Engineer: The target is a DUF2383 domain-containing protein from Pseudomonadota.

Target sequence: MANYTNTADTATTEDVVEVLNDLLENSRDGEYGFRACAEEVDSPQLKQVFQSRSAECAKAAGEVVQLIQRFGGSPDKGGTATGAMHRGWVHVKGTVGANSALSMLEECERGEDAAVARYRKALKEDLPADVRAVIQQQSEGAKRNHDQIKRLRDEMRGKSK

Starting minibinder: GEAERAEFRRRLREAHDIYVGILRLAGEDEPVREAERILAESRSDEEFLERLLRAVDAMSPNMPEVLRRAREALRAQ

Co-folded model of the target and the binder:
């Protein structure tokens, strides 16, 4: 019966954990990327937006870690080196004068576009219903974040005219 | 002043070093060579800034993938 078919459960568990670790990386990229943009942008209003989005990404990462652990997997480490690398890149942009509100919004929009695509890919996988519900909710949040960032970028582009 | 010019130069060199470091981790050999030429050939801090800014702007659309590859290289250690 079902308790003898561990091979099928094991293969499904490995697939679910792999998807979850990809999304963990996705969430940490967002957390570190938005934090770095908040540190460098020259707009107090955008700093708060980026800080809020960073906190949302951190929360999503924590939710994914709990799911991985529930499936007996090991969460991949989001390294301090990864965060330092994102901060370094944004610092480079700031130093050369590419830290305007528009430039930082373009940087964030590119990252969010990639994040949304990764959620869409994950949701095509065969996921347990409770896992799917969490990931669907996170995906909807990422889409809202992307649309907000894109709208702000487009408004800023209109001001540049 | 001289102190402000020295600090500006230091920050530009720091930014250049960080930029090259990321590109090397990602295996972006031609952008590395370009950044090294910018350092070697620029005759003023203003020229160095202008050329580095153009290189950074040109790389910006690719940087999500570059940062992903650099991160993968760090994990392979």
């Amino acid at each position: 019966m079902a308790n003898y078919t561990n091979t099928a459960d094991t293969a499904t568990t490995e697939d679910v954990v792999e998807v979850l670790n990809d999304l963990l990386e996705n969430s940490r990229d967002g957390e570190y990327g938005f934090r770095a943009c908040a540190e460098e942008v020259d707009s107090p209003q955008l700093k708060q937006v980026f800080q809020s989005r960073s906190a949302e990404c951190a929360k999503a990462a924590g939710e994914v870690v709990q799911l991985i652990q529930r499936f007996g997997g090991s969460p991949d480490k989001g390294g301090t080196a990864t965060g330092a690398m994102h901060r370094g890149w944004v610092h480079v942009k700031g130093t050369v004068g590419a830290n305007s509100a528009l430039s930082m919004l373009e940087e964030c929009e590119r990252g969010e576009d990639a994040a949304v695509a990764r959620y869409r890919k994950a949701l095509k996988e065969d996921l347990p219903a409770d896992v799917r519900a969490v990931i669907q909710q996170q995906s909807e949040g990422a889409k809202r974040n992307h649309d907000q960032i894109k709208r702000l970028r487009d408004e800023m582009r209109g001001k540049s005219k | 002043g001289e102190a402000e010019r020295a600090e500006f130069r230091r920050r530009l060199r720091e930014a250049h070093d960080i930029y090259v470091g990321i590109l090397r981790l990602a295996g972006e050999d031609e952008p590395v060579r370009e950044a090294e030429r910018i350092l070697a050939e620029s005759r003023s801090d203003e020229e160095f800034l202008e050329r580095l800014l153009r290189a950074v702007d040109a790389m910006s659309p690719n940087m999500p993938e570059v940062l992903r590859r650099a991160r993968e290289a760090l994990r392979a250690q």

All structures and binding effects here are computed predictions, not laboratory measurements.

What happens with the binder swaps L53R and A70G? L53 packs against target V96 and A98, and A70 against target M85.

Analyst: The modelled interface improves, and both swaps are kept. R53 still leans on V96 and hydrogen-bonds to its backbone, G70 only grazes M85, and binder S60 gains a hydrogen bond to target K93. The added bonds may help, but neither swap is tested alone.

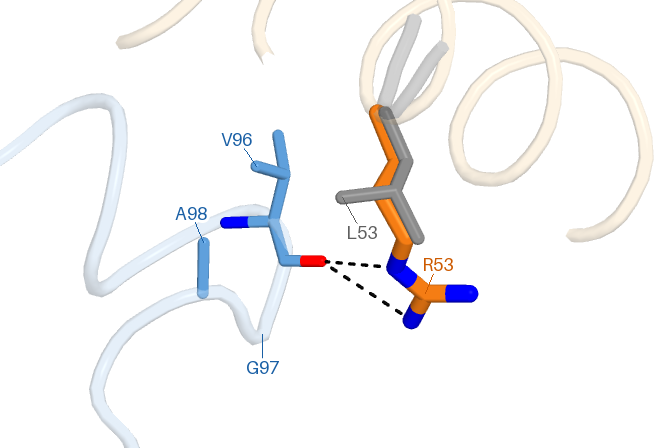
L53R near target V96, G97 and A98, with the old side chain gray, the new one orange and target residues blue. In every panel, a dashed line is a polar contact in that particular model; some don't hold up in repeat predictions, and the text doesn't count them.

Engineer: And S60H? Besides that bond to K93, the serine's backbone bonds to target R110.

Analyst: The design comes out level in the prediction, so S60 stays. Histidine retains both bonds and also reaches target E106 and E107. Burying those charged groups may cost as much as the new contacts return.

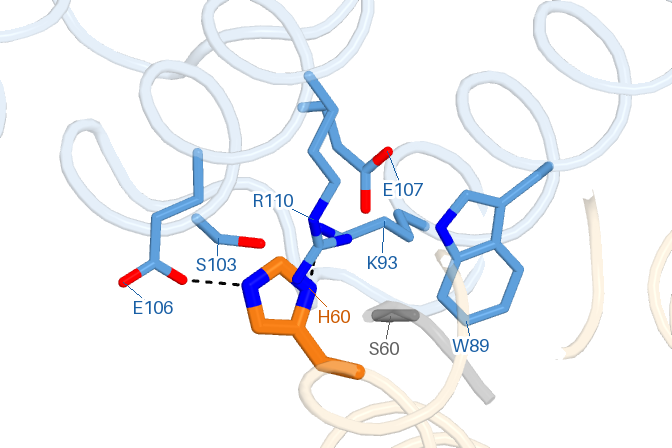
S60H with target K93, E106, E107 and R110.

Engineer: Binder L74, on helix 3, rests against target A81. What does L74I do?

Analyst: It is superior by the score and joins the best design so far. Isoleucine touches the same alanine, while binder D57 gains a salt bridge to target K93. The branched shape may fit better, though the local contacts show no clear cause.

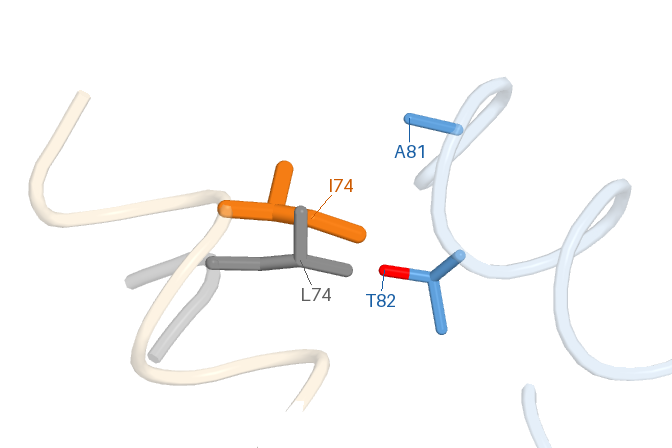
L74I beside target A81 and T82.

Engineer: On helix 1, E14 hydrogen-bonds to target H91 and L25 brushes target M85. How about E14Q with L25I?

Analyst: The modelled interface deteriorates, and neither swap is kept. Q14 preserves the bond and I25 makes the same faint contact, leaving the decline unexplained.

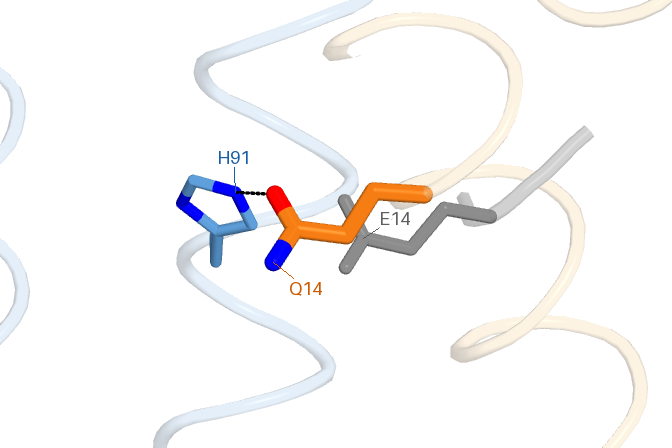
E14Q next to target H91.

Engineer: Suppose E14N is paired with Y19M, where the tyrosine lies against target W89 and V92?

Analyst: That design falls behind the best so far in the prediction. N14 scarcely reaches H91. M19 keeps both partners, but binder V56 loses target V92 and the D57 bridge disappears. A flexible methionine may support this patch less well than a ring, though either swap could be responsible.

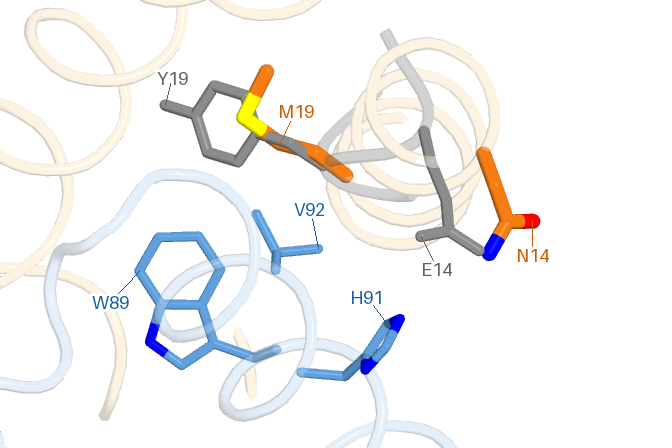
Y19M and E14N with target W89, H91 and V92.

Engineer: What about E14D alone, shortening the side chain that bonds to target H91?

Analyst: The score is essentially unchanged, and E14 remains. Aspartate has no consistent contact with the target, which suggests the H91 bond is dispensable.

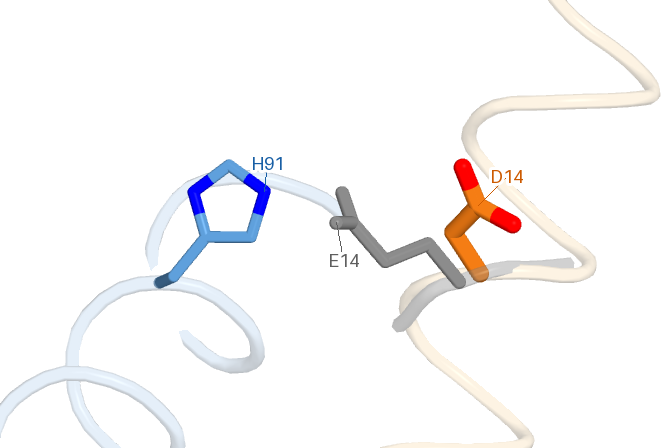
E14D near target H91.

Engineer: Binder V56 sits against target W89, V92 and V96. How does V56M fare?

Analyst: The modelled interface deteriorates sharply, so valine stays. Methionine touches all three plus target K93, but binder Y19 loses V92. The longer chain probably crowds a spot suited to a compact hydrophobic residue.

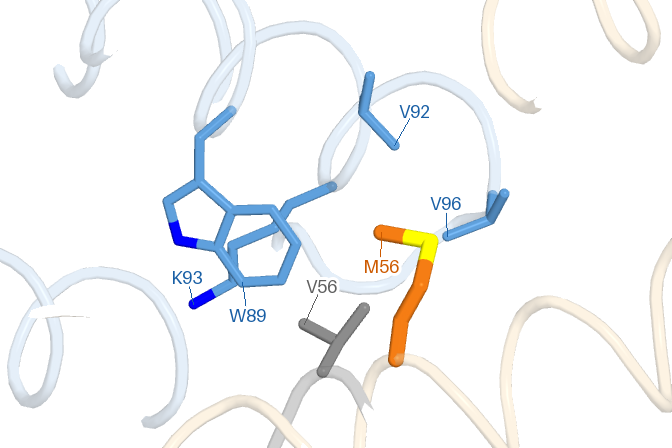
V56M among target W89, V92, K93 and V96.

Engineer: Take L52G with P64R. L52 contacts target V96, and P64 lightly touches target R110 and A114.

Analyst: The pair is far inferior by the score and is dropped. The prediction no longer places the binder reliably, so new contacts can't be read. Glycine removes a hydrophobic side chain and arginine may repel R110; either could contribute.

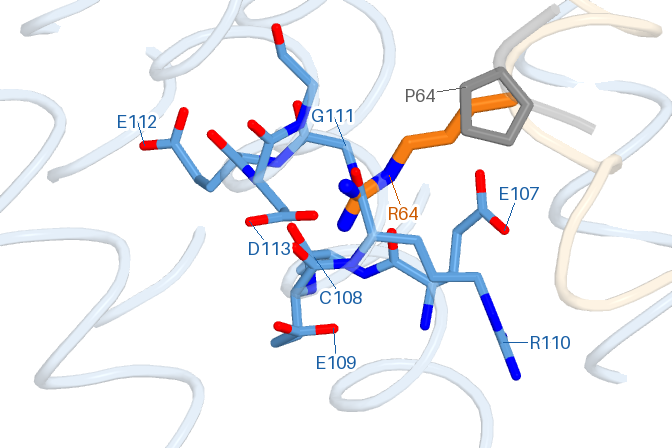
P64R, laid onto the earlier design's pose, near target R110 and A114.

Engineer: And L49I with V56D? Binder L49 meets target V96, and V56 covers target W89, V92 and V96.

Analyst: These come out far behind in the prediction. I49 hardly touches V96. D56 keeps W89 and forms a salt bridge with target K93, but leaves both valines; binder D57 loses its bridge and binder L67 loses W89. A charge probably suits this hydrophobic patch poorly, although L49I may share the cost.

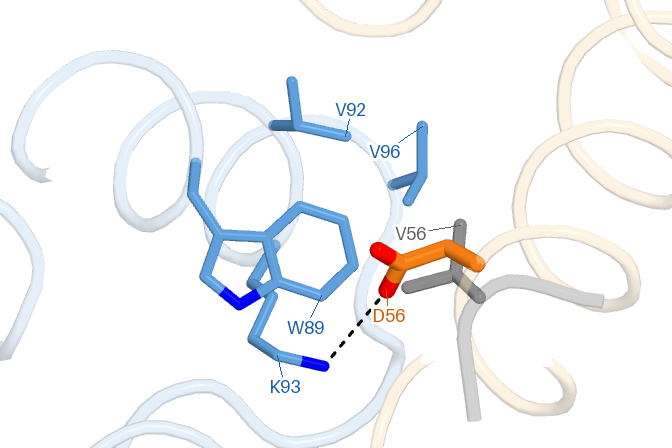
V56D with target W89, V92, K93 and V96.

Engineer: What of E14Y with S60E, at the positions hydrogen-bonded to target H91 and K93?

Analyst: By the score, the design is inferior to the best so far. Y14 rests on H91. E60 touches target W89 and pairs with K93, but sits near negatively charged target E106, and the D57 bridge is lost. Repulsion is plausible, though the tyrosine's effect isn't separated.

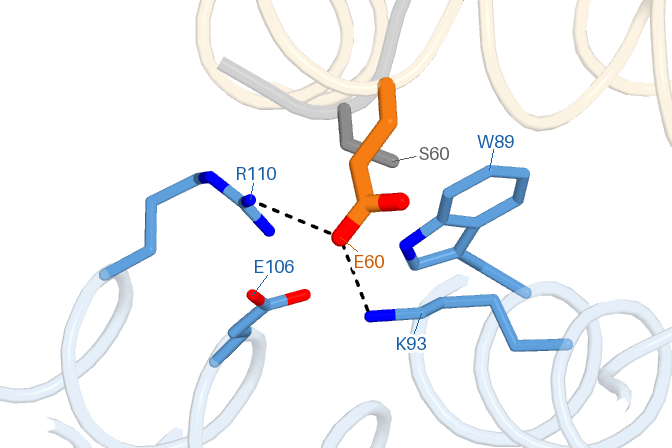
S60E with target W89, K93, E106 and R110.

Engineer: Consider Y19E with R71V. Y19 contacts target W89 and V92. R71 touches target T82, forms salt bridges with E25 and D29, and lies near the target's positive R118.

Analyst: The modelled interface deteriorates greatly, and both swaps are discarded. No dependable binding position emerges. Putting a charge against hydrophobic residues and removing a polar partner from two acids could each be costly.

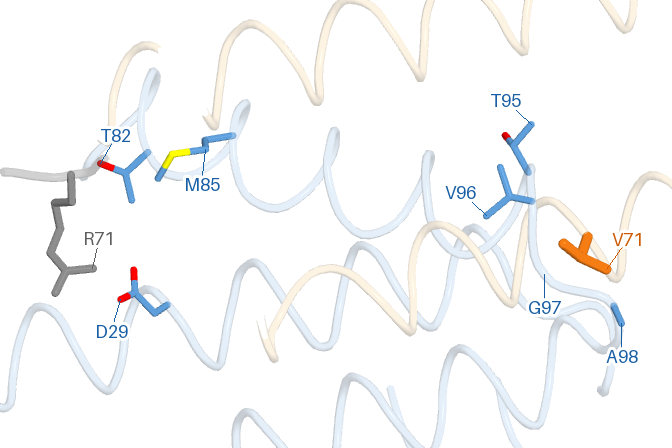
R71V, laid onto the earlier design's pose, with target residues including D29, T82 and M85.

Engineer: How about L67F with R71N? L67 lies against target M85, H86 and W89, and R71 has those bridges to E25 and D29.

Analyst: This comes out far ahead in the prediction and becomes the best design so far. F67 keeps the same three partners, and N71 hydrogen-bonds to both acids without a charge near R118. Binder I22, M63 and I74 gain target G88, R110 and T82 respectively, although the D57 bridge goes. The ring may fill its site better while asparagine relieves repulsion, but the credit can't be divided.

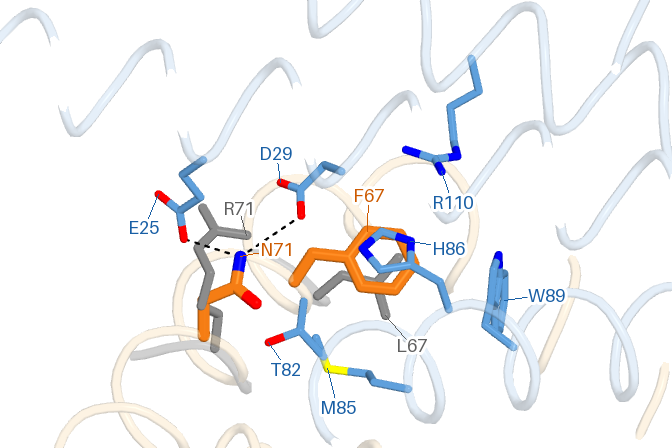
R71N and L67F with target E25, D29, M85, H86 and W89.

Engineer: Binder R68 is also close to target R118, and G70 skims target M85. What do R68E and G70E give?

Analyst: A design that is much inferior by the score, so neither is adopted. E68 finds no stable partner, and E70 presses against M85. Binder F67 gains target R110, but binder S60, M63 and P64 lose K93, R110 and A114 respectively. A bulky charged residue against methionine may shift the helix, though R68E could also matter.

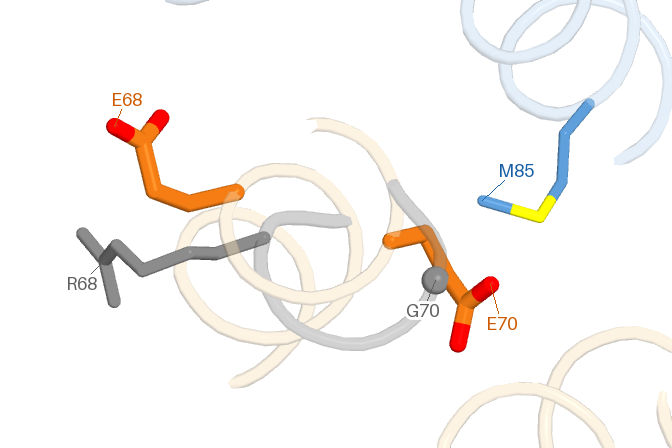
G70E near target M85, with the old binder laid onto the new pose.

Engineer: And A26L with N71R? A26 has no regular target contact, while N71 bonds to target E25 and D29.

Analyst: The prediction puts this well behind the best design so far. R71 regains its salt bridges and its proximity to R118. L26 reaches target M85, but binder I22 loses that contact, and binder M63 and I74 lose R110 and T82. Crowding at M85 or renewed repulsion could explain it.

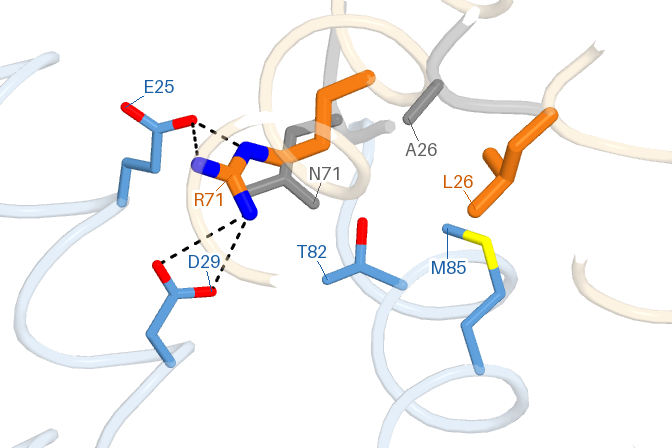
N71R and A26L with target E25, D29, T82 and M85.

Engineer: What about R53W with N71H? R53 touches target V96 and bonds to its backbone, and N71 engages the two target acids.

Analyst: The modelled interface deteriorates markedly, and the pair is set aside. W53 touches V96 without the hydrogen bond, and H71 bonds to target T82 instead of the acids. Binder I22, S60 and M63 each lose a contact too. The missing polar bonds may matter, but neither swap is isolated.

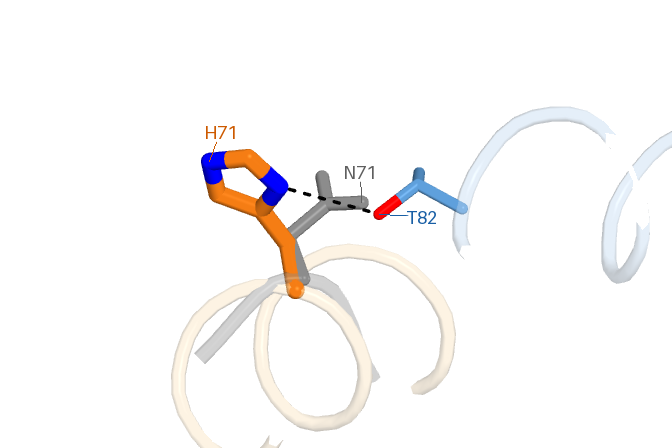
N71H beside target T82, with the old binder laid onto the new pose.

Engineer: Binder M63 contacts target W89 and R110, and F67 covers target M85, H86 and W89. How do M63V and F67T do?

Analyst: They come out a long way behind in the prediction. V63 keeps its partners, but T67 loses W89 and only brushes the other two. Contacts shift elsewhere, with binder A15 losing target V92 and the D57 bridge returning. Threonine probably leaves the site underfilled, though valine may contribute.

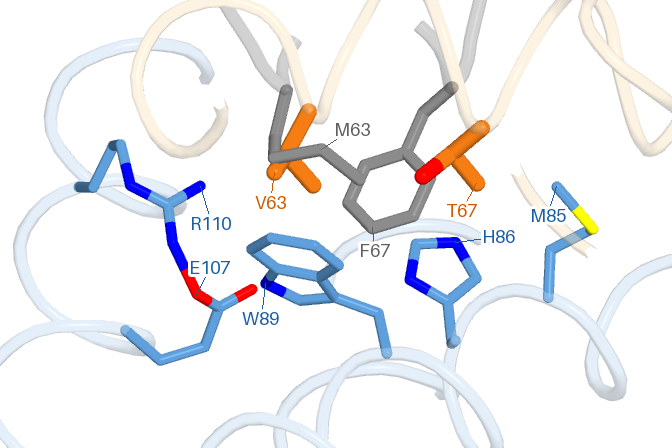
F67T and M63V with target M85, H86, W89 and R110.

Engineer: Which design is best overall?

Analyst: The one carrying L53R, L67F, A70G, R71N and L74I. It is far superior to the start by the score, with a confidently predicted interface.

Final sequence: GEAERAEFRRRLREAHDIYVGILRLAGEDEPVREAERILAESRSDEEFLERLRRAVDAMSPNMPEVFRRGNEAIRAQ

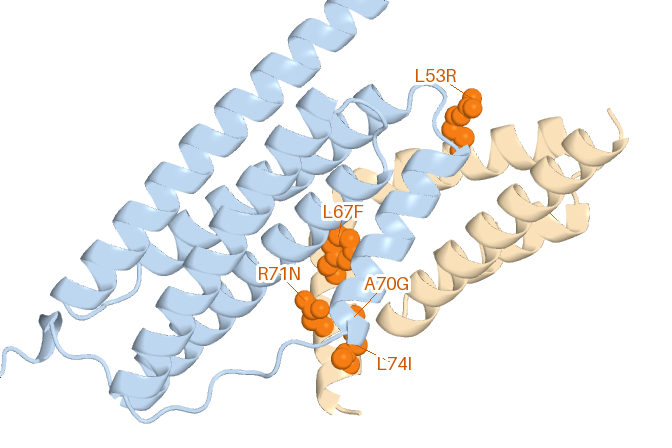
The whole final complex, with the target pale blue, the binder pale orange and side chains that differ from the start as orange spheres.

Engineer: What does this target want from a binder?

Analyst: The predictions favor hydrophobic coverage of target M85, W89, V92 and V96. Binder A15, I18, Y19 and I22 supply it from helix 1, and L49, L52, V56, M63 and F67 from helix 3. They favor compact valine at binder position 56 and isoleucine at 74 and, with less certainty because these were changed in pairs, aromatic rings at 19 and 67 and a small residue at 70.

Around that patch, the favored design has binder R53 bonding to the target V96 backbone, S60 to target K93, and neutral N71 to target E25 and D29. The predictions argue against extra length at 56, and suggest avoiding acids at 19, 56, 60 and 70 and stripping back 52 or 67. Extra contacts or salt bridges do not reliably improve predicted binding.